Sequence changes in a minibinder designed against UPF0102 protein CMH31_01340

Target, the bacterial UPF0102 protein CMH31_01340 (possibly one domain of it): MVKTHKQKTYDRGIWAEKYAAGYLVAKGYKILEERYKTQYGEIDLIIQKGNVIAFVEVKSRRSIDEALESITPKMRTRIGNAAQYYLSQNEEAIYCDLRFDVIAIKPPLFLAHLDNAWCLDA

Starting binder, 65 residues: NSEEEKRKAPLRELIEIVEKYLPKLEEALAELEASPESTEEEIESMKRKVRMFKRIIAREKRELQ

Computed backbone of the complex, before any changes:
């Protein structure tokens, strides 16, 4: 079956997210949510290790720098909105530390995990 | 108008949800500040969360105007 360019792009995005999730589990993270979608925004992965909950964006590009540059202020706002909603619905996490991470993937298999990639402080 | 309302309704909903949650978060901060066992990092982490929630509420309220 011949896949369209749009389907090939979509399939690569799903692969990247699955690869990132496997990498994170191998690092000792628990996956709390995958493809967490709300009407306020979406988060690729929500993970936990110890007292830290991280909201993760996964990007696959030709270079790590290009992946990082693809994360816009608008995307960070939407991720922040979804994170607030998640926390309001999961009050048991009220004392957990929060982190916003990026996983940048350069095909075929190079991965950089940048924890604390940005902050939502004042 | 209907199109403007569809754009604004999710924002109003998020503000309501966050405003109900924010007092619980502020109470948790007060408990940390009152406890001699709390670390400075624990208190600062909670303060960052309070600031995050307040900043988003303020931004969403500006969008409604």
């Amino acid at each position: 079956m011949v896949k369209t360019h749009k389907q090939k792009t979509y399939d690569r995005g799903i692969w990247a997210e699955k690869y990132a999730a496997g990498y994170l589990v191998a690092k000792g993270y628990k996956i709390l949510e995958e493809r967490y979608k709300t009407q306020y925004g979406e988060i690729d992965l929500i993970i936990q290790k110890g007292n830290v909950i991280a909201f993760v964006e996964v990007k696959s590009r030709r270079s790590i720098d290009e992946a990082l540059e693809s994360i816009t202020p608008k995307m960070r706002t939407r991720i922040g909105n979804a994170a607030q909603y998640y926390l309001s619905q999961n009050e048991e996490a009220i004392y957990c530390d929060l982190r916003f991470d990026v996983i940048a993937i350069k095909p075929p298999l190079f991965l950089a995990h940048l924890d604390n990639a940005w902050c939502l402080d004042a | 108008n209907s199109e403007e309302e569809k754009r604004k309704a999710p924002l109003r909903e998020l503000i309501e949800i966050v405003e109900k949650y924010l007092p619980k978060l502020e109470e948790a901060l007060a408990e940390l500040e009152a406890s001699p066992e709390s670390t400075e990092e624990e208190i600062e982490s909670m303060k960052r969360k309070v600031r995050m929630f307040k900043r988003i509420i303020a931004r969403e309220k500006r969008e409604l105007q």

The site comprised a helical stretch of the target (Asn81, Gln84, Tyr85, Leu87, Ser88), strand residues Asp97 and Leu98, and loops bearing Gln39, Tyr40, Glu91, Ala93 to Cys96, Leu120 and Asp121. The binder met it with two helices. Every structure and binding outcome described here was computed, not measured. Each variant was made from, and compared with, the baseline, meaning the best design up to that point.

1. The first variant had leucine in place of Pro10, a residue of the binder's first helix that lay against target Gln39 and Tyr40. It was predicted to bind worse and was set aside. Leucine reached the same partners, but binder Glu13 lost its hydrogen bond to Gln39 and contacts shifted along the second helix. Proline's rigid ring may have helped position this part of the binder.

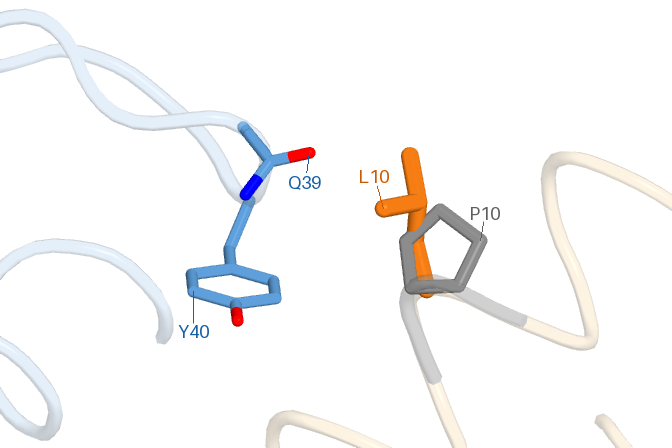
Leucine in place of Pro10 near target Gln39 and Tyr40, with the old side chain gray, the new one orange and the target's residues blue. Each close-up shows one of several predicted models, with close polar atoms joined by dashes; the text counts only contacts that most of the models share.

2. The second helix received methionine in place of Arg59 and glutamine in place of Glu60. Arg59 had touched target Thr77 and hydrogen-bonded to Asn81, which Glu60 only grazed. Predicted binding was improved, and this variant became the baseline. Met59 made little contact with Thr77, whereas Gln60 hydrogen-bonded to both Asn81 and Gln84. An amide can donate and accept hydrogen bonds, which plausibly suited these target amides, though neither change was tested alone.

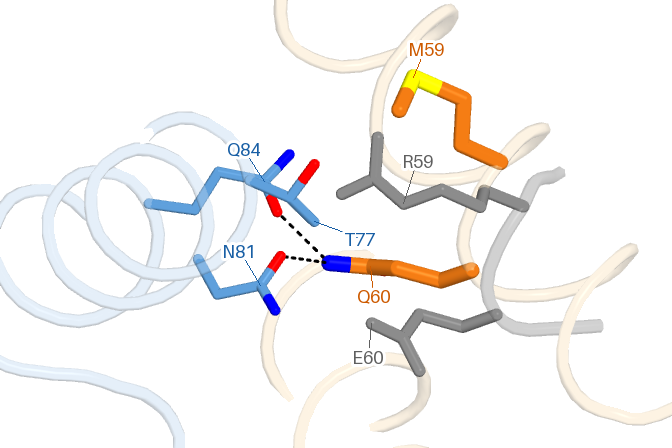
Methionine in place of Arg59 and glutamine in place of Glu60, with target Thr77, Asn81 and Gln84.

3. Leucine in place of Pro10, which still rested on target Gln39 and Tyr40, was tried on the new baseline. The result was expected to be a weaker binder, so proline stayed. Leucine kept both contacts, but binder Glu13 again lost its bond to Gln39, and binder Ile56 again left target Gly80. The repetition supported a positioning role for proline.

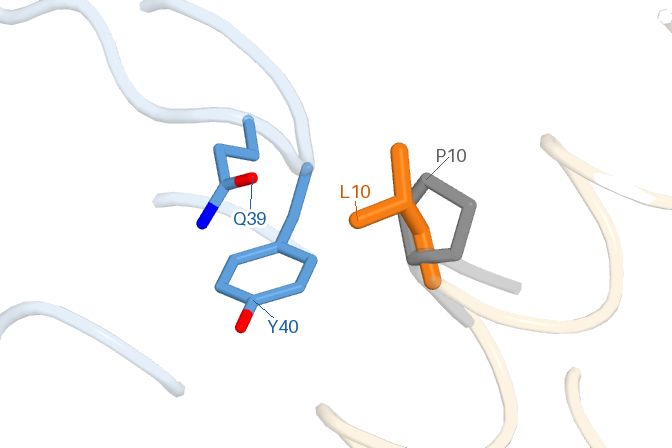
Leucine in place of Pro10, beside target Gln39 and Tyr40.

4. This variant carried tryptophan in place of Leu25, a first-helix residue in contact with target Ile94. It was predicted to bind far worse and was dropped. Tryptophan touched Leu87 as well as Ile94, but binder Tyr21 lost Leu87, binder Pro10 lost Gln39, and binder Glu31 no longer hydrogen-bonded to Tyr95. The bulky ring probably displaced neighbors that already fitted this hydrophobic patch.

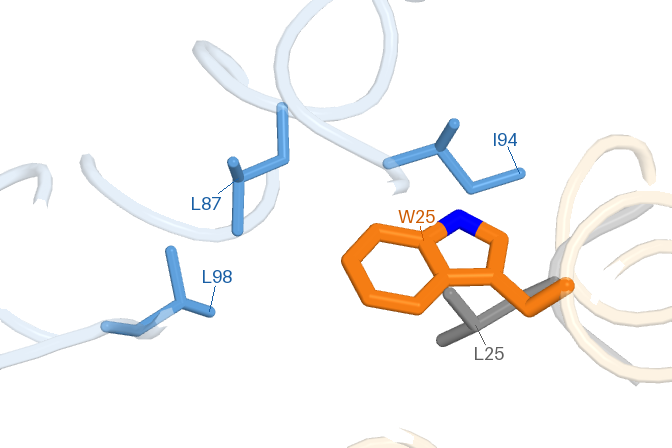
Tryptophan in place of Leu25, with target Leu87, Ile94 and Leu98.

5. The second helix was given leucine in place of Phe53, which had lain against target Gln84 and Leu87 and made a backbone hydrogen bond to Gln84. Predicted binding was greatly reduced, and the baseline stood. The variant could not be placed reliably on the target. Although leucine is also hydrophobic, it may have lacked the broad, flat surface needed here.

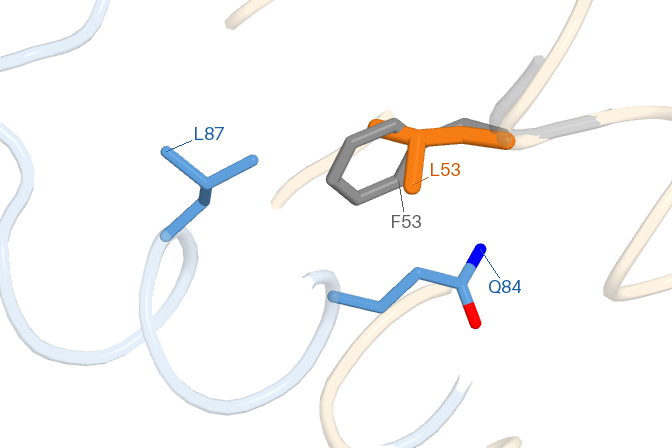
Leucine in place of Phe53, laid onto the earlier design's pose, with target Gln84 and Leu87.

6. Next came leucine in place of Ile17, where the first helix met the ring of target Tyr85. This variant was expected to be a much weaker binder and was not kept. Leu17 still touched Tyr85, and binder Arg55 even gained a hydrogen bond to the backbone of target Leu120, so the contacts did not explain the outcome. Isoleucine's branching close to the backbone may have mattered.

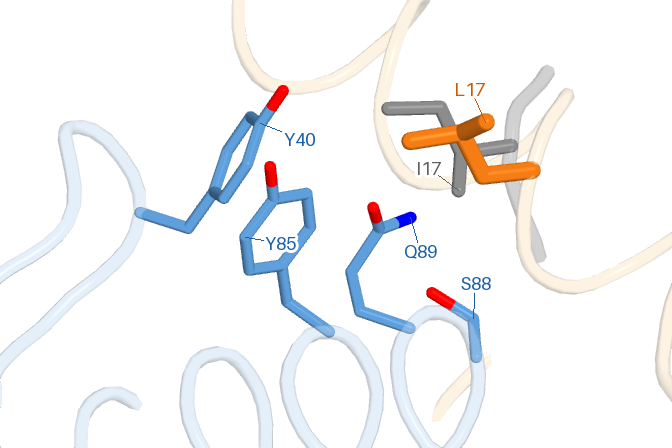
Leucine in place of Ile17, with target Tyr40, Tyr85, Ser88 and Gln89.

7. Alanine in place of Ser45 removed a second-helix hydroxyl that had hydrogen-bonded to target Asp97. Predicted binding was essentially unchanged, and serine was retained. Alanine remained in contact with Asp97. The hydrogen bond probably contributed little, as is common when water can satisfy both partners.

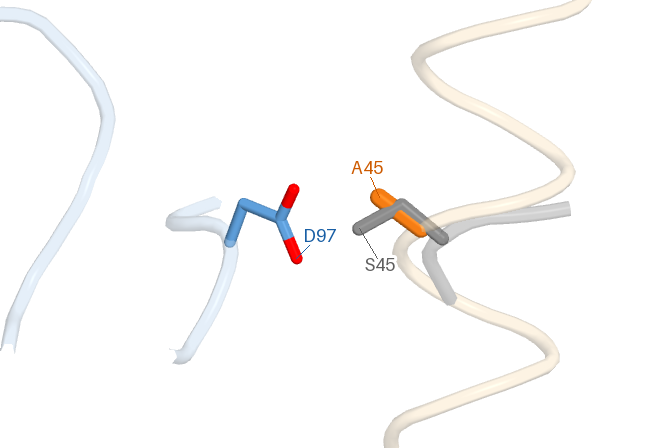
Alanine in place of Ser45, next to target Asp97.

8. Tryptophan in place of Pro10 was combined with asparagine in place of Met52. Pro10 had touched target Gln39 and Tyr40, while Met52, on the second helix, reached Leu98, Phe100 and Leu120. The variant was predicted to bind far worse and was discarded. No dependable arrangement of the complex emerged. Losing proline, adding a large ring or putting an amide among hydrophobic residues could each have been responsible.

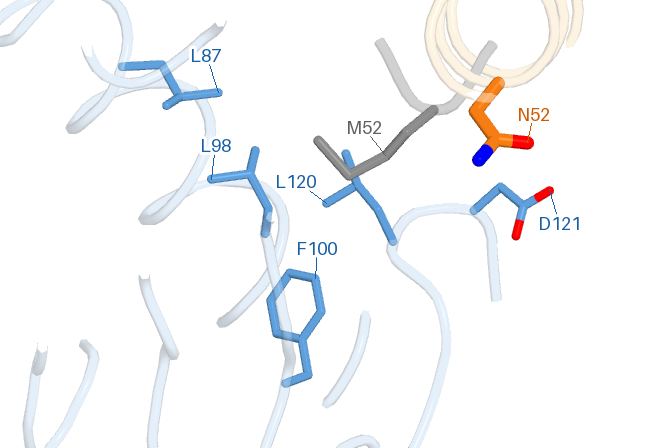
Asparagine in place of Met52, with target Leu87, Leu98, Phe100, Leu120 and Asp121.

9. Alanine in place of Met52 shortened the side chain that reached target Leu98, Phe100 and Leu120. This design was predicted to bind better and became the baseline. Ala52 sat against Leu120 and Asp121. Nearby on the binder, Phe53 gained contact with Leu120, Ile56 touched Asp121, and Arg55 formed a salt bridge with Asp121. A small nonpolar residue apparently let the helix settle against this target loop, outweighing the loss of Phe53's backbone hydrogen bond and Ile56's contact with Gly80.

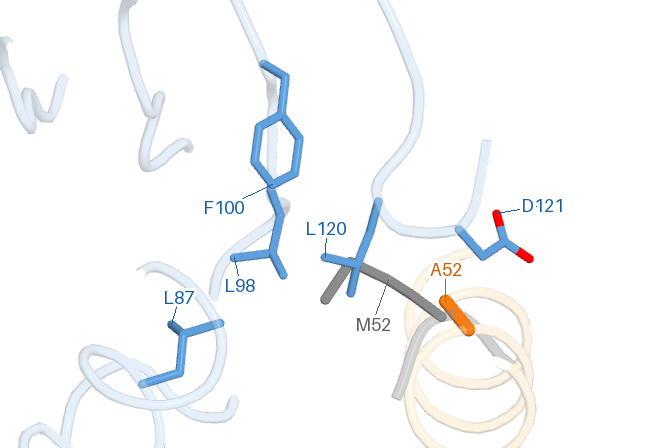
Alanine in place of Met52, with target Leu87, Leu98, Phe100, Leu120 and Asp121.

10. The first helix took leucine in place of Ile17 and asparagine in place of Lys24. Ile17 had contacted target Tyr85, and Lys24 had formed a salt bridge with Glu91. Predicted binding was sharply reduced, and neither change was kept. Leu17 stayed on Tyr85, while Asn24 made a hydrogen bond to Glu91. Because Leu17 alone had been very unfavorable in variant 6, the cost of losing the charge pair remained unknown.

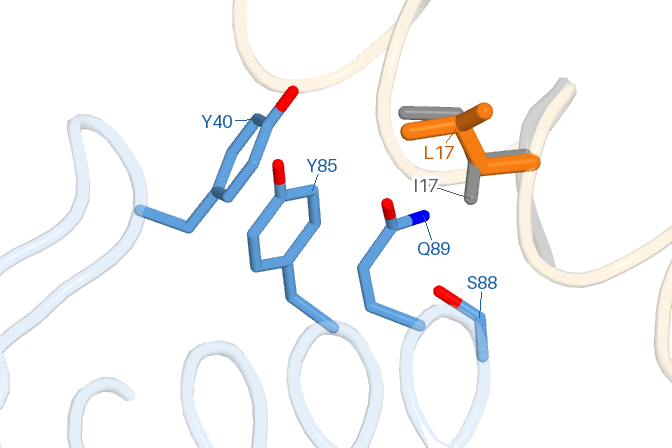
Leucine in place of Ile17, among target Tyr40, Tyr85, Ser88 and Gln89.

11. Arginine in place of Ile17 put a long, charged side chain at the contact with target Tyr85. A much weaker binder was expected, and the baseline was kept. Arginine also touched Tyr85, so the contacts again offered no explanation. Like leucine, it lacks isoleucine's branch near the backbone, which suggested that exact shape mattered here.

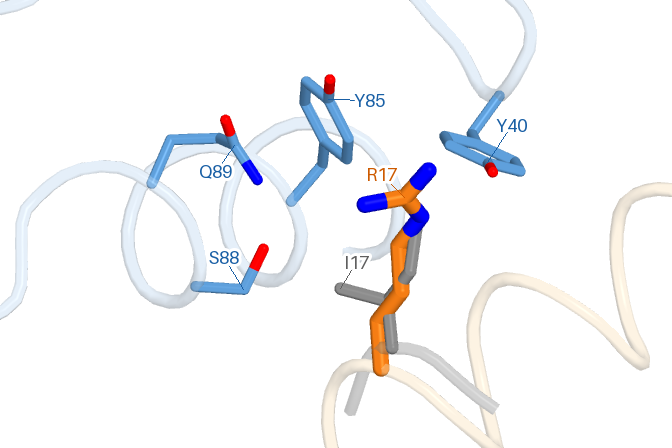
Arginine in place of Ile17, with target Tyr40, Tyr85, Ser88 and Gln89.

12. This variant had isoleucine in place of Phe53 and threonine in place of Arg55. Phe53 had spanned target Gln84, Leu87 and Leu120, and Arg55 had been salt-bridged to Asp121. It was predicted to bind far worse and was not carried forward. Neither new residue held a consistent contact with the target, and binder Ile56 lost Gln84. Both side chains were probably too short, although their effects could not be separated.

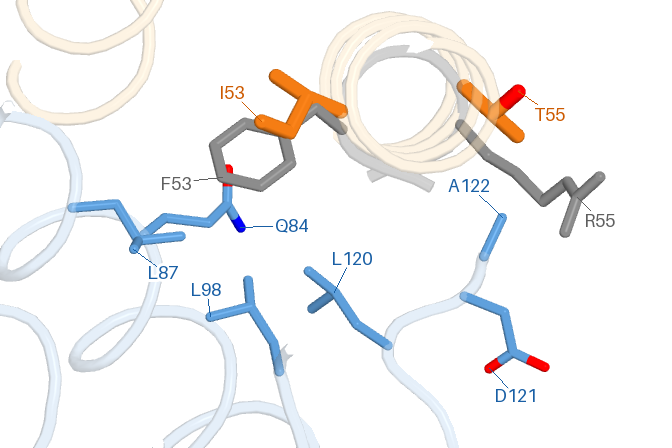
Isoleucine in place of Phe53 and threonine in place of Arg55, with target Gln84, Leu87, Leu98, Leu120, Asp121 and Ala122.

13. Asparagine in place of Val18 altered a first-helix position that lay against target Gln84. Predicted binding was improved, making this the baseline. Asn18 kept the contact and added a hydrogen bond to Gln84, which valine's side chain could not supply and which likely accounted for the gain. The helix's other contacts also shifted: binder Glu13 and Ile17 gained contact with target Tyr40, while binder Pro10, Leu14 and Tyr21 lost Gln39, Tyr85 and Ser88, respectively.

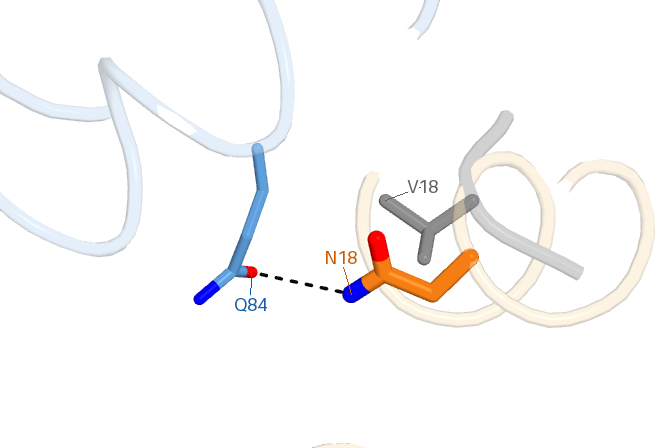
Asparagine in place of Val18, beside target Gln84.

14. Asparagine in place of Leu14 was paired with valine in place of Met46. Leu14, on the first helix, had touched target Tyr40 and Asn81, and Met46, on the second, had touched Tyr95. The variant was expected to be a far weaker binder and was dropped. Its position on the target was uncertain. Either change could have removed useful nonpolar contact with a tyrosine ring.

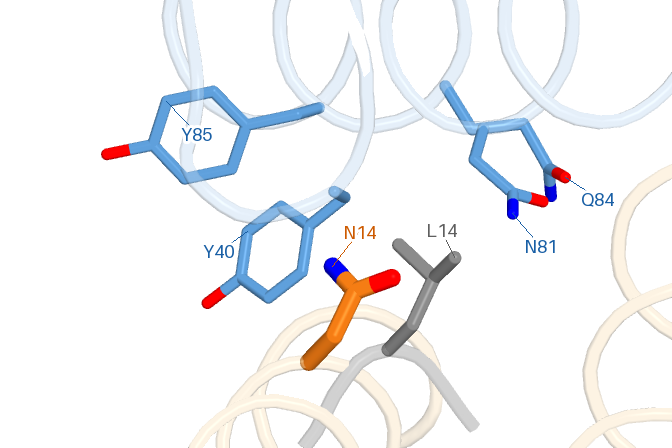
Asparagine in place of Leu14, with target Tyr40, Asn81, Gln84 and Tyr85.

15. The same positions received serine in place of Leu14, the neighbor of target Tyr40 and Asn81, and tryptophan in place of Met46, the neighbor of Tyr95. Predicted binding was greatly reduced, leaving the baseline intact. Again no reliable binding mode was found. Both this variant and the previous one made position 14 polar, hinting at a need for leucine, but both also replaced Met46.

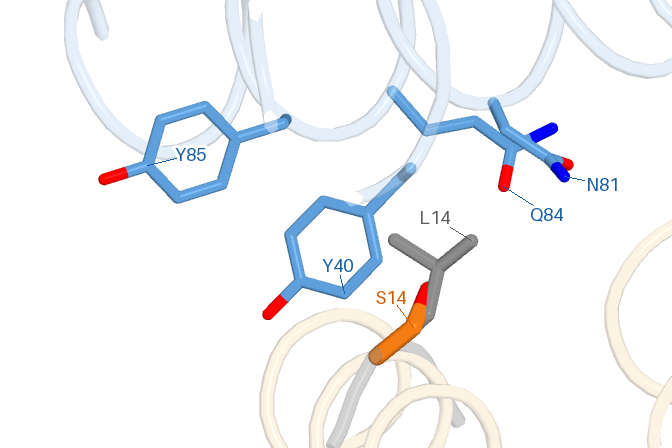
Serine in place of Leu14, laid onto the earlier design's pose, with target Tyr40, Asn81, Gln84 and Tyr85.

16. Asparagine in place of Gln60 shortened by one carbon the side chain hydrogen-bonded to target Gln84. This variant was predicted to bind worse, and glutamine stayed. Asn60 bonded to Asn81 instead. The first helix gained contact with target Tyr85, Ser88 and Glu91, but binder Ile17 lost Tyr40, Phe53 lost Leu120, and Arg55 lost its salt bridge to Asp121. Glutamine's extra length probably let it reach Gln84 without disturbing those contacts.

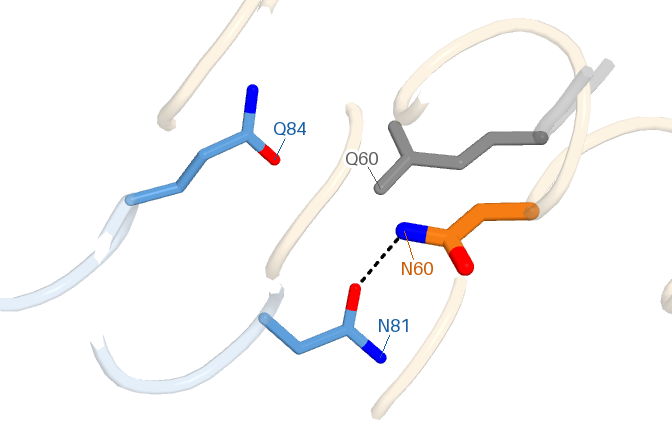
Asparagine in place of Gln60, with target Asn81 and Gln84.

17. The first helix was given aspartate in place of Lys24 and asparagine in place of Ala28. Lys24 had paired with target Glu91, and Ala28 had sat against Ile94 and Tyr95. The design was predicted to bind far worse and was set aside. It had no well-defined placement on the target. Repulsion between Asp24 and Glu91, or crowding of a hydrophobic contact by Asn28, could each have contributed.

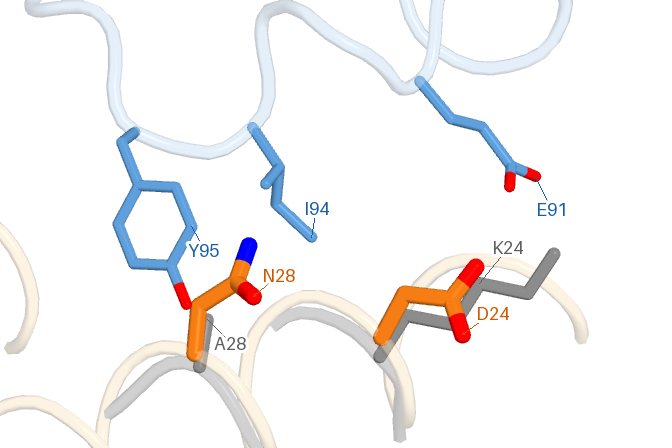
Aspartate in place of Lys24 and asparagine in place of Ala28, laid onto the earlier design's pose, with target Glu91, Ile94 and Tyr95.

18. Histidine in place of Asn18 came together with lysine in place of Tyr21. Asn18 had hydrogen-bonded to target Gln84, and Tyr21 had covered Leu87 and Ile94. Predicted binding was much reduced, and both changes were discarded. The complex could not be modelled with confidence. Histidine may have fitted poorly against Gln84, or lysine may have been a poor substitute for a ring on hydrophobic residues.

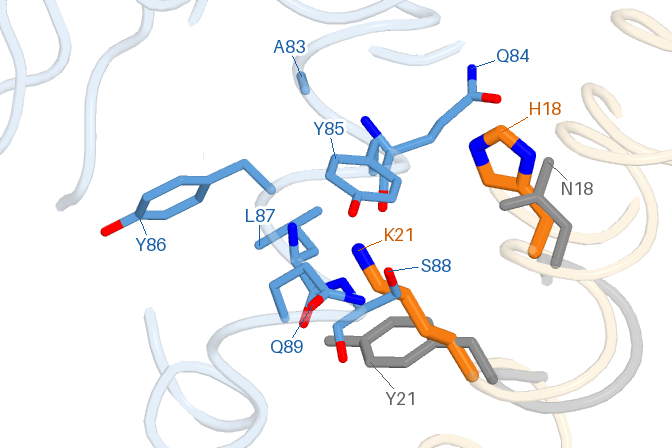
Histidine in place of Asn18 and lysine in place of Tyr21, laid onto the earlier design's pose, with target Ala83 through Gln89.

19. Tryptophan in place of Glu31 removed a first-helix carboxylate that had hydrogen-bonded to target Tyr95. Predicted binding was about the same, and glutamate was retained. Tryptophan made only glancing contact with Tyr95. The position probably lay at the rim of the interface, where neither side chain added much.

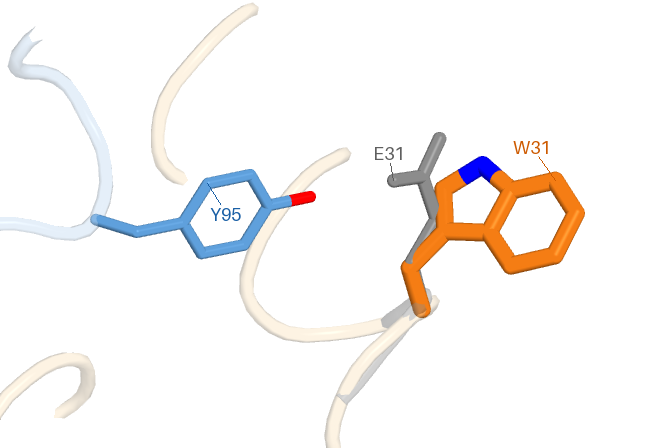
Tryptophan in place of Glu31, near target Tyr95.

The best design was variant 13, which combined Asn18, Ala52, Met59 and Gln60. It was predicted to bind far better than the starting binder, and its interface was modelled with confidence.

Final sequence: NSEEEKRKAPLRELIEINEKYLPKLEEALAELEASPESTEEEIESMKRKVRAFKRIIAMQKRELQ

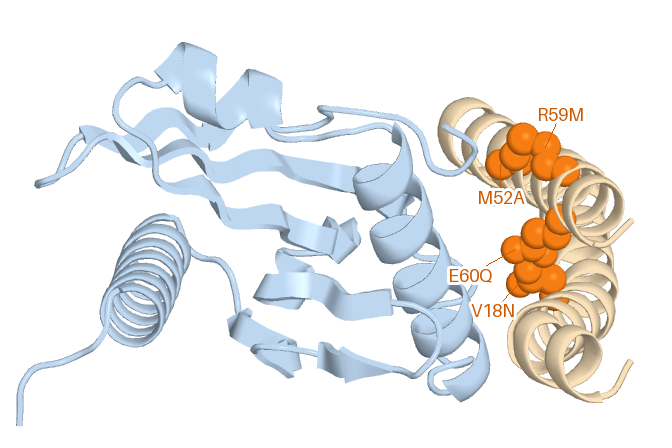
The whole final complex, with the target pale blue, the binder pale orange and side chains that differ from the start as orange spheres.

Overall, the predictions favored closely fitted hydrophobic contacts supported by well-placed polar groups. The clearest preferences on the binder were isoleucine at 17, against target Tyr40 and Tyr85, and phenylalanine at 53, across Gln84, Leu87 and Leu120. Even leucine was strongly disfavored at both. Proline suited position 10 beside Tyr40, and leucine suited 25 beside Ile94. Target Gln84 was best served by amides, asparagine at 18 and glutamine at 60. The target's Leu120 and Asp121 loop favored a small alanine at 52, with binder Arg55 supplying a salt bridge.

Binder Leu14, Tyr21, Lys24, Ala28, Met46 and Arg55 were changed only in pairs, so the case for keeping each was less certain, while positions 31 and 45 tolerated the replacements tried. The predictions argued against excess bulk at 25, a shorter amide at 60 and loss of the ring at 53. More tentatively, they disfavored polar residues at the hydrophobic contacts of 14, 21 and 28, and a negative charge facing target Glu91.